Antibody Fv design against a PIN domain-containing protein

The target was a PIN domain-containing protein. The site lay mainly on a helix-loop-helix stretch near its N-terminus, together with a neighboring loop and helix from the middle of the chain.

Target sequence: MKVLLDSHAVYWWTIGSDRLSLTARSLIEDKANTILVSAVSFYELDNKMRLKKLDLKPQELRAAVSASGLQTLAITDLHAELAAAFEWDHRDPWDRILAAQARLEHCALVSVDGAFDAVLHKRVW

Starting antibody Fv: VH: QVQLQQSGAEVKKPGESLKISCKGSGYSSNIKQVGWVRQMPGKGLEWMGIINTFDSDIRYSPSFQGQVTISADKSISTAYMQWSSLKASDTAMYYCARRDFGLSEDGASPGPRHLDIWGQGTMVTVSS VL: DIQMTQSPSTLSASVGDRVTITCRASQSISSYLAWYQQKPGKAPKLLIYQASNLQSGVPSRFSGSESGTEFTLTISSLQPDDFATYYCQQHYYTPWTFGQGTKLEIK

The predicted pose of the binder on its target:
Amino acid sequence: MKVLLDSHAVYWWTIGSDRLSLTARSLIEDKANTILVSAVSFYELDNKMRLKKLDLKPQELRAAVSASGLQTLAITDLHAELAAAFEWDHRDPWDRILAAQARLEHCALVSVDGAFDAVLHKRVW
Amino acid sequence: QVQLQQSGAEVKKPGESLKISCKGSGYSSNIKQVGWVRQMPGKGLEWMGIINTFDSDIRYSPSFQGQVTISADKSISTAYMQWSSLKASDTAMYYCARRDFGLSEDGASPGPRHLDIWGQGTMVTVSS
Amino acid sequence: DIQMTQSPSTLSASVGDRVTITCRASQSISSYLAWYQQKPGKAPKLLIYQASNLQSGVPSRFSGSESGTEFTLTISSLQPDDFATYYCQQHYYTPWTFGQGTKLEIK
């Protein structure tokens, strides 16, 4: 199964947080799944670290992603095009890019945020 | 050598309030998360809850939700547990224990971590 | 909630014996199980983490293993210092449940 993590799911996995749902944890731990982490999430989390809103270092995040076998996903021009085109009241550009990536890369999106249901039919939590 | 130092034993009456503390000390006192464990006299261990000391993100055991308040002050590496109105059934030993993230620049053990360093315990006695 | 069933409740043994203590989880917890030792009047001490990893400073006579939802703590040759109460704990998903404990007594 191909799965894309939203930024909160990546963070909660990295620090072993109990905020991560049992469904999300099971998906990440099942080695039959392909687990993707978007460049969006690296940007969002690194930015929060720079602003001292997270007790985490960029190198620790990358070490956790590597040790977990998670794959990185770059943002393409097609991702950006669809993100801009969504007829969706949600203004967050990063969520719009994540939604576009989930659709175009044929991923289930792991997110607690029900707002994604407006443009995605496969959100899991 | 990291250590957790808990506040001293308390003898209280029912209805009184109480706040006990758990302070990280030692050469490197980086306490990421502090869990709390109750042990009633002659009984086993019960997990009560955990706090991330950086952002005060708290997770309570359902059995203790609304019964106690867990808090932290990251500036002094201290976590707290507080009762607004003690009951005789609160008589127990209370332990704090550290959970780190298992992360470094050189490697990581992501996923849920165990409690590795324990405080000495605070005995709380509540009697009329 | 994930229940941890620990057995036996009490175990009598002699110095030099091989002893085993078992915990069974009510569902899969992957390898997220820890073993603790507690002596009277003292805080619990971590022995084994992630089912089979020996904590630094713990004697090599202690070991942990798993098979499915069953987890085992083994002491290969019991020493006088090992008479204590032992607890398992799952740390896979909240609430983090402990086993009921096993009191290891001198025979």

Residues are numbered sequentially along each chain, not by an antibody numbering scheme. Every structure and effect described here was predicted by computation, not measured.

In the starting design, heavy-chain R59 and R99 and light-chain T94 and W96 gathered around target D18, while heavy-chain D57 formed a salt bridge with target R19. Heavy-chain K32 and F54 met target D55, and the long CDR-H3 reached across target W13, T14 and I15 to the helix carrying A63 and A64. Light-chain Y32, Y92 and Y93 lay along the target stretch from S21 to E29. This design was the first running best.

The first mutant combined heavy-chain I50V and R99F with light-chain Y92N, and was predicted to bind far more weakly. Heavy-chain R99 had made a salt bridge with target D18 and a hydrogen bond to the backbone of target G16, neither of which a phenylalanine side chain can supply. Light-chain Y92 had rested against target L22 and R25 and hydrogen-bonded to S26, whereas heavy-chain I50 had only grazed target D18. The mutant could not be placed reliably, so lost polar bonds and lost aromatic packing were only plausible causes. The starting design was kept.

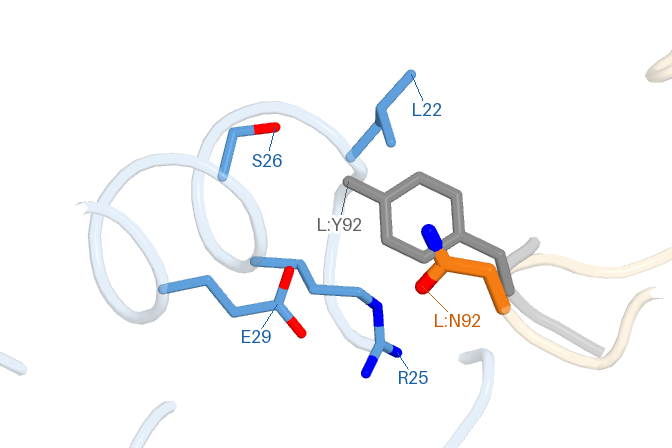
Light-chain Y92N is overlaid on the earlier pose near target L22, R25, S26 and E29, with the old side chain gray, the new one orange and target residues blue. Here and below, any dashes link polar atoms that lie close in one sampled model; only those that persist from model to model count as bonds in the text.

Light-chain S30T, Y92W and Y93T together were predicted to improve binding. In CDR-L3, W92 kept the tyrosine's packing against target L22 and R25, extended it to S26 and E29, and replaced the hydrogen bond to S26 with a backbone hydrogen bond to R25. Light-chain T93 gave up packing on target S21 and L22 but hydrogen-bonded to R25, while light-chain T30 had no lasting contact. Heavy-chain F101 also came to touch target D55. The broader indole probably covered this helix face better, although its effect was not isolated. All three changes entered the running best.

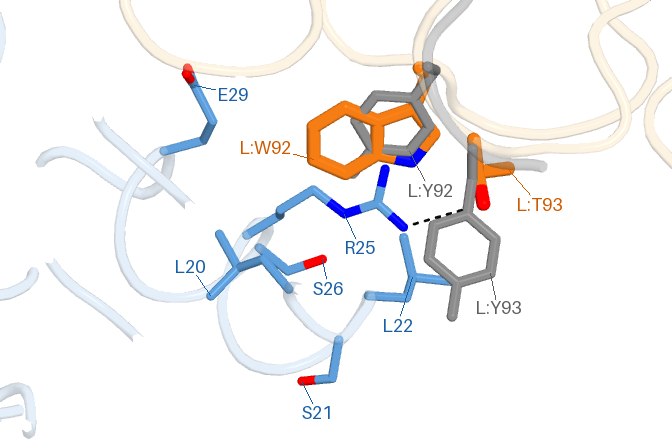
Light-chain Y92W and Y93T are shown with target S21, L22, R25, S26 and E29.

A mutant carrying heavy-chain F54L, E105P and A108F was computed to be unfavorable. In CDR-H2, F54 had lain against target K53, L54 and D55; the leucine kept D55, reached I15 and made a backbone hydrogen bond to Y11. In CDR-H3, P105 lost the glutamate's contact with target Q59, and F108 touched only target A63 and A64, as alanine had. Heavy-chain D55 gained contacts with target I15, S17 and R19, but heavy-chain F101, heavy-chain L103 and light-chain W92 came away from target D55, E60 and S26, respectively. The lost packing may have outweighed the gains, and the changes were dropped.

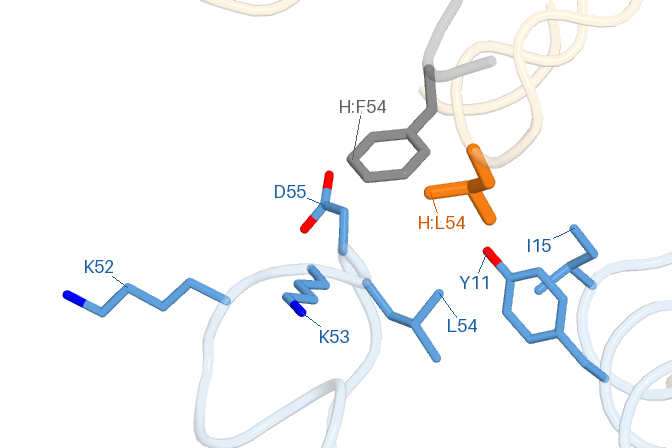
Heavy-chain F54L is shown with target Y11, I15, K53, L54 and D55.

Heavy-chain L103G, G111F and P112F, all in CDR-H3, were predicted to strengthen binding. G111 had offered only a backbone hydrogen bond to target W13, whereas the new ring settled among target W13, G16, S17, L20 and R25. Heavy-chain F112 lay against target E29, where the proline had touched R25, and G103 gave up the leucine's contacts with target T14 and E60.

The antibody also shifted on the target. Heavy-chain Q33 and N52 gained hydrogen bonds to the backbone of target G16 and I15, respectively, heavy-chain F54 left target K53 and L54 for I15, and heavy-chain R99 lost its salt bridge with target D18. Filling the hollow beside target W13 was a likely source of the gain, but could not be separated from the other changes. This mutant became the running best.

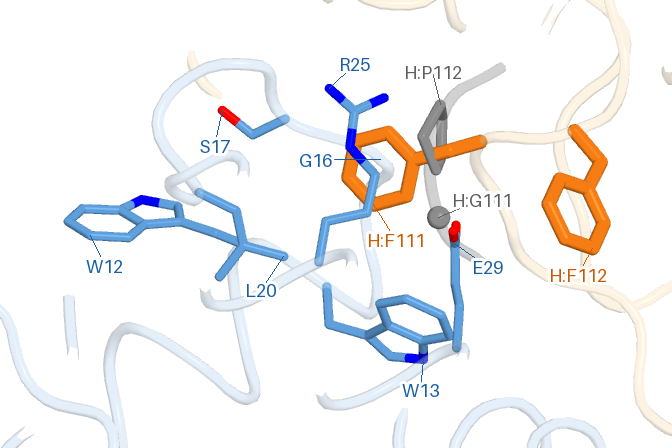
Heavy-chain G111F and P112F are shown with target W13, G16, S17, L20, R25 and E29.

Just upstream in the same loop, heavy-chain G107D, A108E and S109K were predicted to weaken binding greatly. S109 had fitted against target W13 and E29 and hydrogen-bonded to the latter, while G107 had brushed target K31, and A108 target A67 and S68. No dependable structure of the complex emerged. Lysine might seem a good partner for target E29, but larger, charged residues may have crowded this turn or altered its shape. The running best stood.

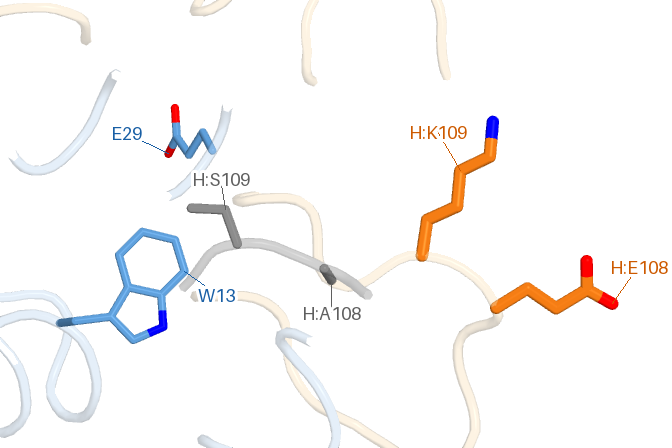
Heavy-chain S109K and A108E are overlaid on the earlier pose beside target W13 and E29.

The single change heavy-chain D55Q, in CDR-H2, was computed to be strongly unfavorable. The aspartate had touched target I15, hydrogen-bonded to S17 and formed a salt bridge with R19. Glutamine kept the bond to target S17 and lay against Y11 and R19, but lost both the I15 contact and the salt bridge. Light-chain T93 also lost a contact it had acquired with target L22. Since the hydrogen bond survived, the negative charge, perhaps with the shorter side chain, appeared to be what mattered. The aspartate was retained.

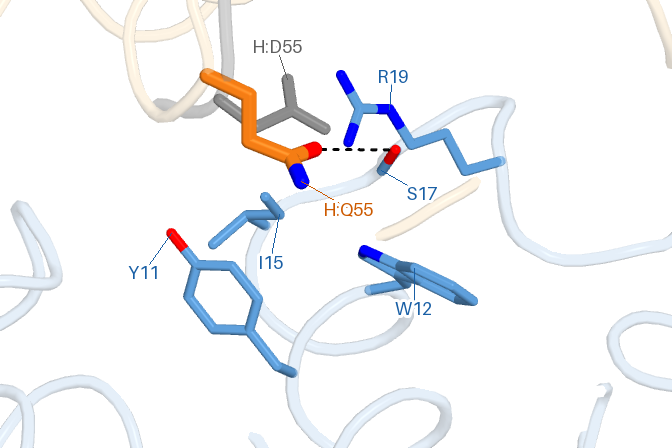
Heavy-chain D55Q is shown with target Y11, W12, I15, S17 and R19.

With heavy-chain Q33V and F111W and light-chain T94K, the antibody was predicted to bind much worse. Valine in CDR-H1 could not keep the glutamine's hydrogen bond to the backbone of target G16. Heavy-chain W111 touched the same residues as phenylalanine had. Light-chain K94 gained a salt bridge with target D18, and heavy-chain K32 one with target D55, but heavy-chain D57 lost its bridge with target R19 and heavy-chain S109 its packing on target E29. The new charge pairs apparently did not make up for the disturbed contacts, and none of the changes was kept.

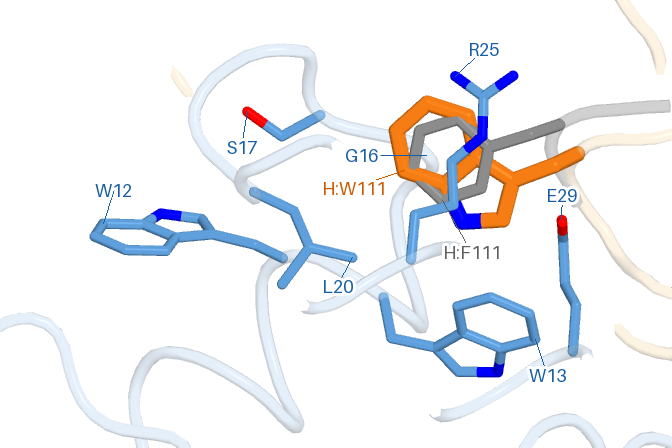
Heavy-chain F111W is shown with target W13, G16, S17, L20 and R25.

Heavy-chain F54P and F111L with light-chain Y32F were predicted to impair binding severely. In the running best, heavy-chain F54 had covered target I15, D55 and L56, and light-chain Y32, in CDR-L1, had both touched and hydrogen-bonded to target E29. The changes removed the heavy-chain rings at 54 and 111 as well as the tyrosine hydroxyl. Any of these losses could have mattered, and the mutant's placement was too uncertain to tell which. It was set aside.

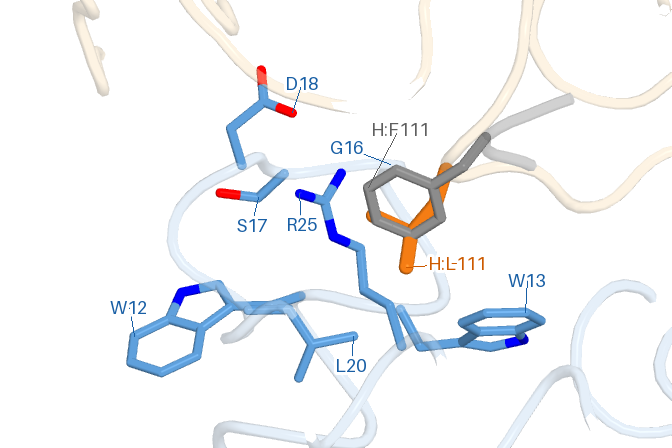
Heavy-chain F111L is shown with target W13, G16, S17, D18, L20 and R25.

Another mutant joined heavy-chain D55S to heavy-chain F111L and light-chain Y32F, and was predicted to bind far more weakly than the running best. It had no trustworthy pose. Serine lacks the charge that had paired with target R19, so the result agreed with that of heavy-chain D55Q, although the two changes shared with the previous mutant might equally have explained it. Nothing was carried forward.

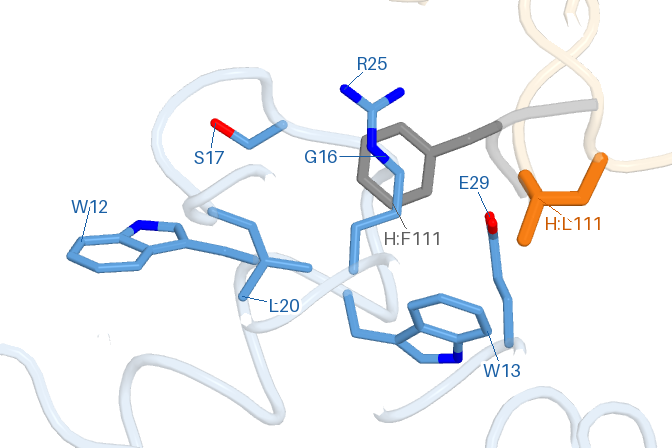
Heavy-chain F111L is overlaid on the earlier pose among target W13, G16, S17, L20 and R25.

Heavy-chain F111L with light-chain Y32P and T93S was computed to be highly unfavorable. Proline offers neither the ring nor the hydroxyl that had met target E29, and serine lacks the methyl group of the threonine that had touched target L22. Leucine may also have filled the hollow by target W13 poorly, but the binding mode was unresolved, and heavy-chain F111L never appeared without a change at light-chain Y32. The running best was unchanged.

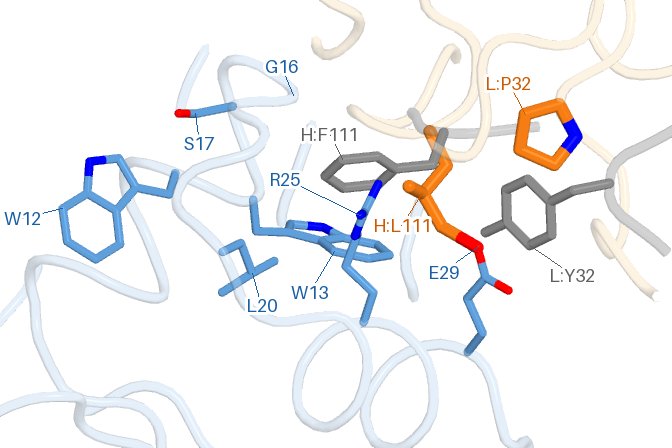
Heavy-chain F111L and light-chain Y32P are shown with target W13, L20, R25 and E29.

Heavy-chain Q33Y, D57R and F101I were predicted to weaken binding sharply. Heavy-chain D57 had sat near the like-charged target D18 while forming a salt bridge with R19, so arginine could have relieved one repulsion only to create another. The other changes replaced the glutamine bonded to target G16 and the ring resting on target I15. With no reliable model of the complex, the cause remained open, and the changes were discarded.

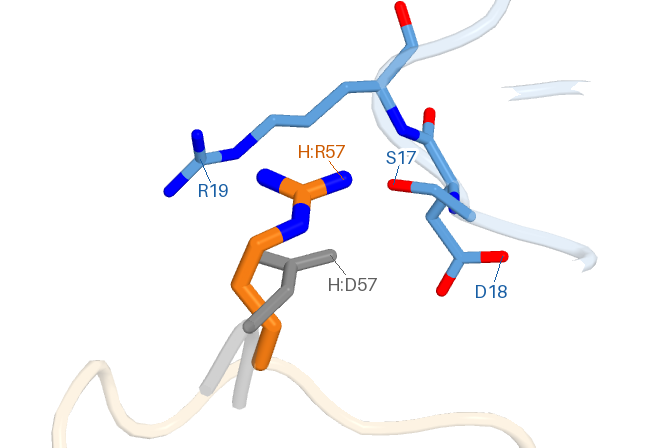
Heavy-chain D57R is shown with target S17, D18 and R19.

The mutant with heavy-chain R59K and light-chain Y32N and T94S was predicted to bind worse. Heavy-chain K59 still lay against target D18, and light-chain S94 lost only a marginal contact with that residue. Light-chain N32 hydrogen-bonded to target R25, as did the backbone of heavy-chain F111, but the tyrosine's packing and hydrogen bond with target E29 were gone. That loss seemed the likeliest cause, and the running best stayed in place.

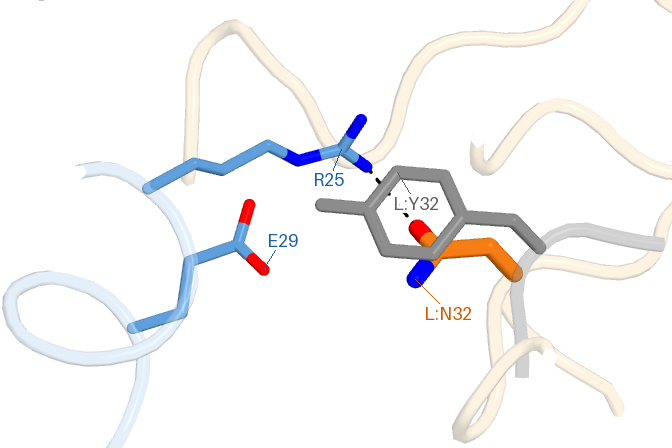
Light-chain Y32N is shown with target R25 and E29.

Heavy-chain N52K and G107A with light-chain Y32A were predicted to impair binding greatly. In CDR-H2, N52 had hydrogen-bonded to the backbone of target I15, a close contact that a long, charged lysine would probably struggle to reproduce. Light-chain A32 lacked the groups that had engaged target E29, while heavy-chain G107 had merely skimmed target K31. No convincing pose was found to distinguish these effects, and the mutant was not kept.

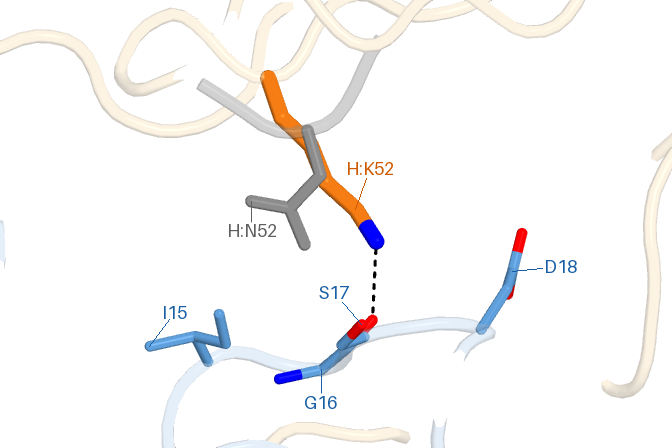
Heavy-chain N52K is shown with target I15, G16, S17 and D18.

With heavy-chain F111Y alone, the antibody was predicted to bind more tightly. The ring kept its place among target W13, G16, S17, L20 and R25, and the tyrosine added hydrogen bonds to the backbone of target W12 and S17. Light-chain T93 lost its contact with target L22. The hollow thus appeared to suit a six-membered ring tipped with a hydroxyl that could reach the backbone lining it. This mutant became the running best.

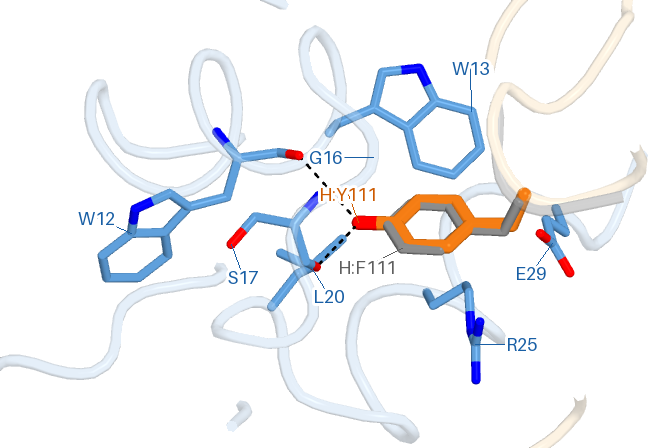
Heavy-chain F111Y is shown with target W12, W13, G16, S17, L20 and R25.

That mutant was the best design overall, carrying heavy-chain L103G, G111Y and P112F and light-chain S30T, Y92W and Y93T. It was predicted to bind far better than the starting design, and its interface was modelled with confidence.

Final design: VH: QVQLQQSGAEVKKPGESLKISCKGSGYSSNIKQVGWVRQMPGKGLEWMGIINTFDSDIRYSPSFQGQVTISADKSISTAYMQWSSLKASDTAMYYCARRDFGGSEDGASPYFRHLDIWGQGTMVTVSS VL: DIQMTQSPSTLSASVGDRVTITCRASQSITSYLAWYQQKPGKAPKLLIYQASNLQSGVPSRFSGSESGTEFTLTISSLQPDDFATYYCQQHWTTPWTFGQGTKLEIK

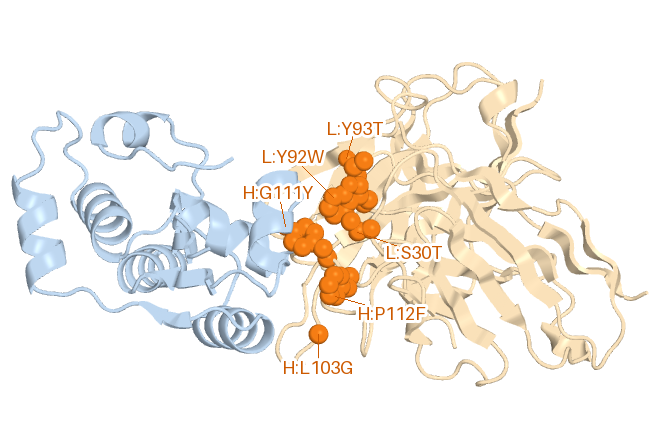
The final complex is shown with the target pale blue, the binder pale orange and the side chains that differ from the start as orange spheres.

For this target, the predictions favored tyrosine at heavy-chain 111, packed between target W13, L20 and R25 and bonded to the nearby backbone. They favored aspartate at heavy-chain 55, and probably at 57, facing target R19. The evidence was most direct at heavy-chain 111 and 55, which were changed singly. Combined changes suggested keeping the amides of heavy-chain Q33 and N52 for the backbone of target I15 and G16, with the rings of heavy-chain F54 and F101 around target I15. Along the target helix from L22 to E29, the preferred designs placed aromatic residues: light-chain W92, light-chain Y32 with its hydroxyl, and heavy-chain F112. Small residues at heavy-chain 107 to 109 went with backbone pairing to target A67 and a hydrogen bond to E29. The predictions argued against loading that turn with charges, removing or reversing the negative charge beside target R19, and trading the interface rings for smaller side chains.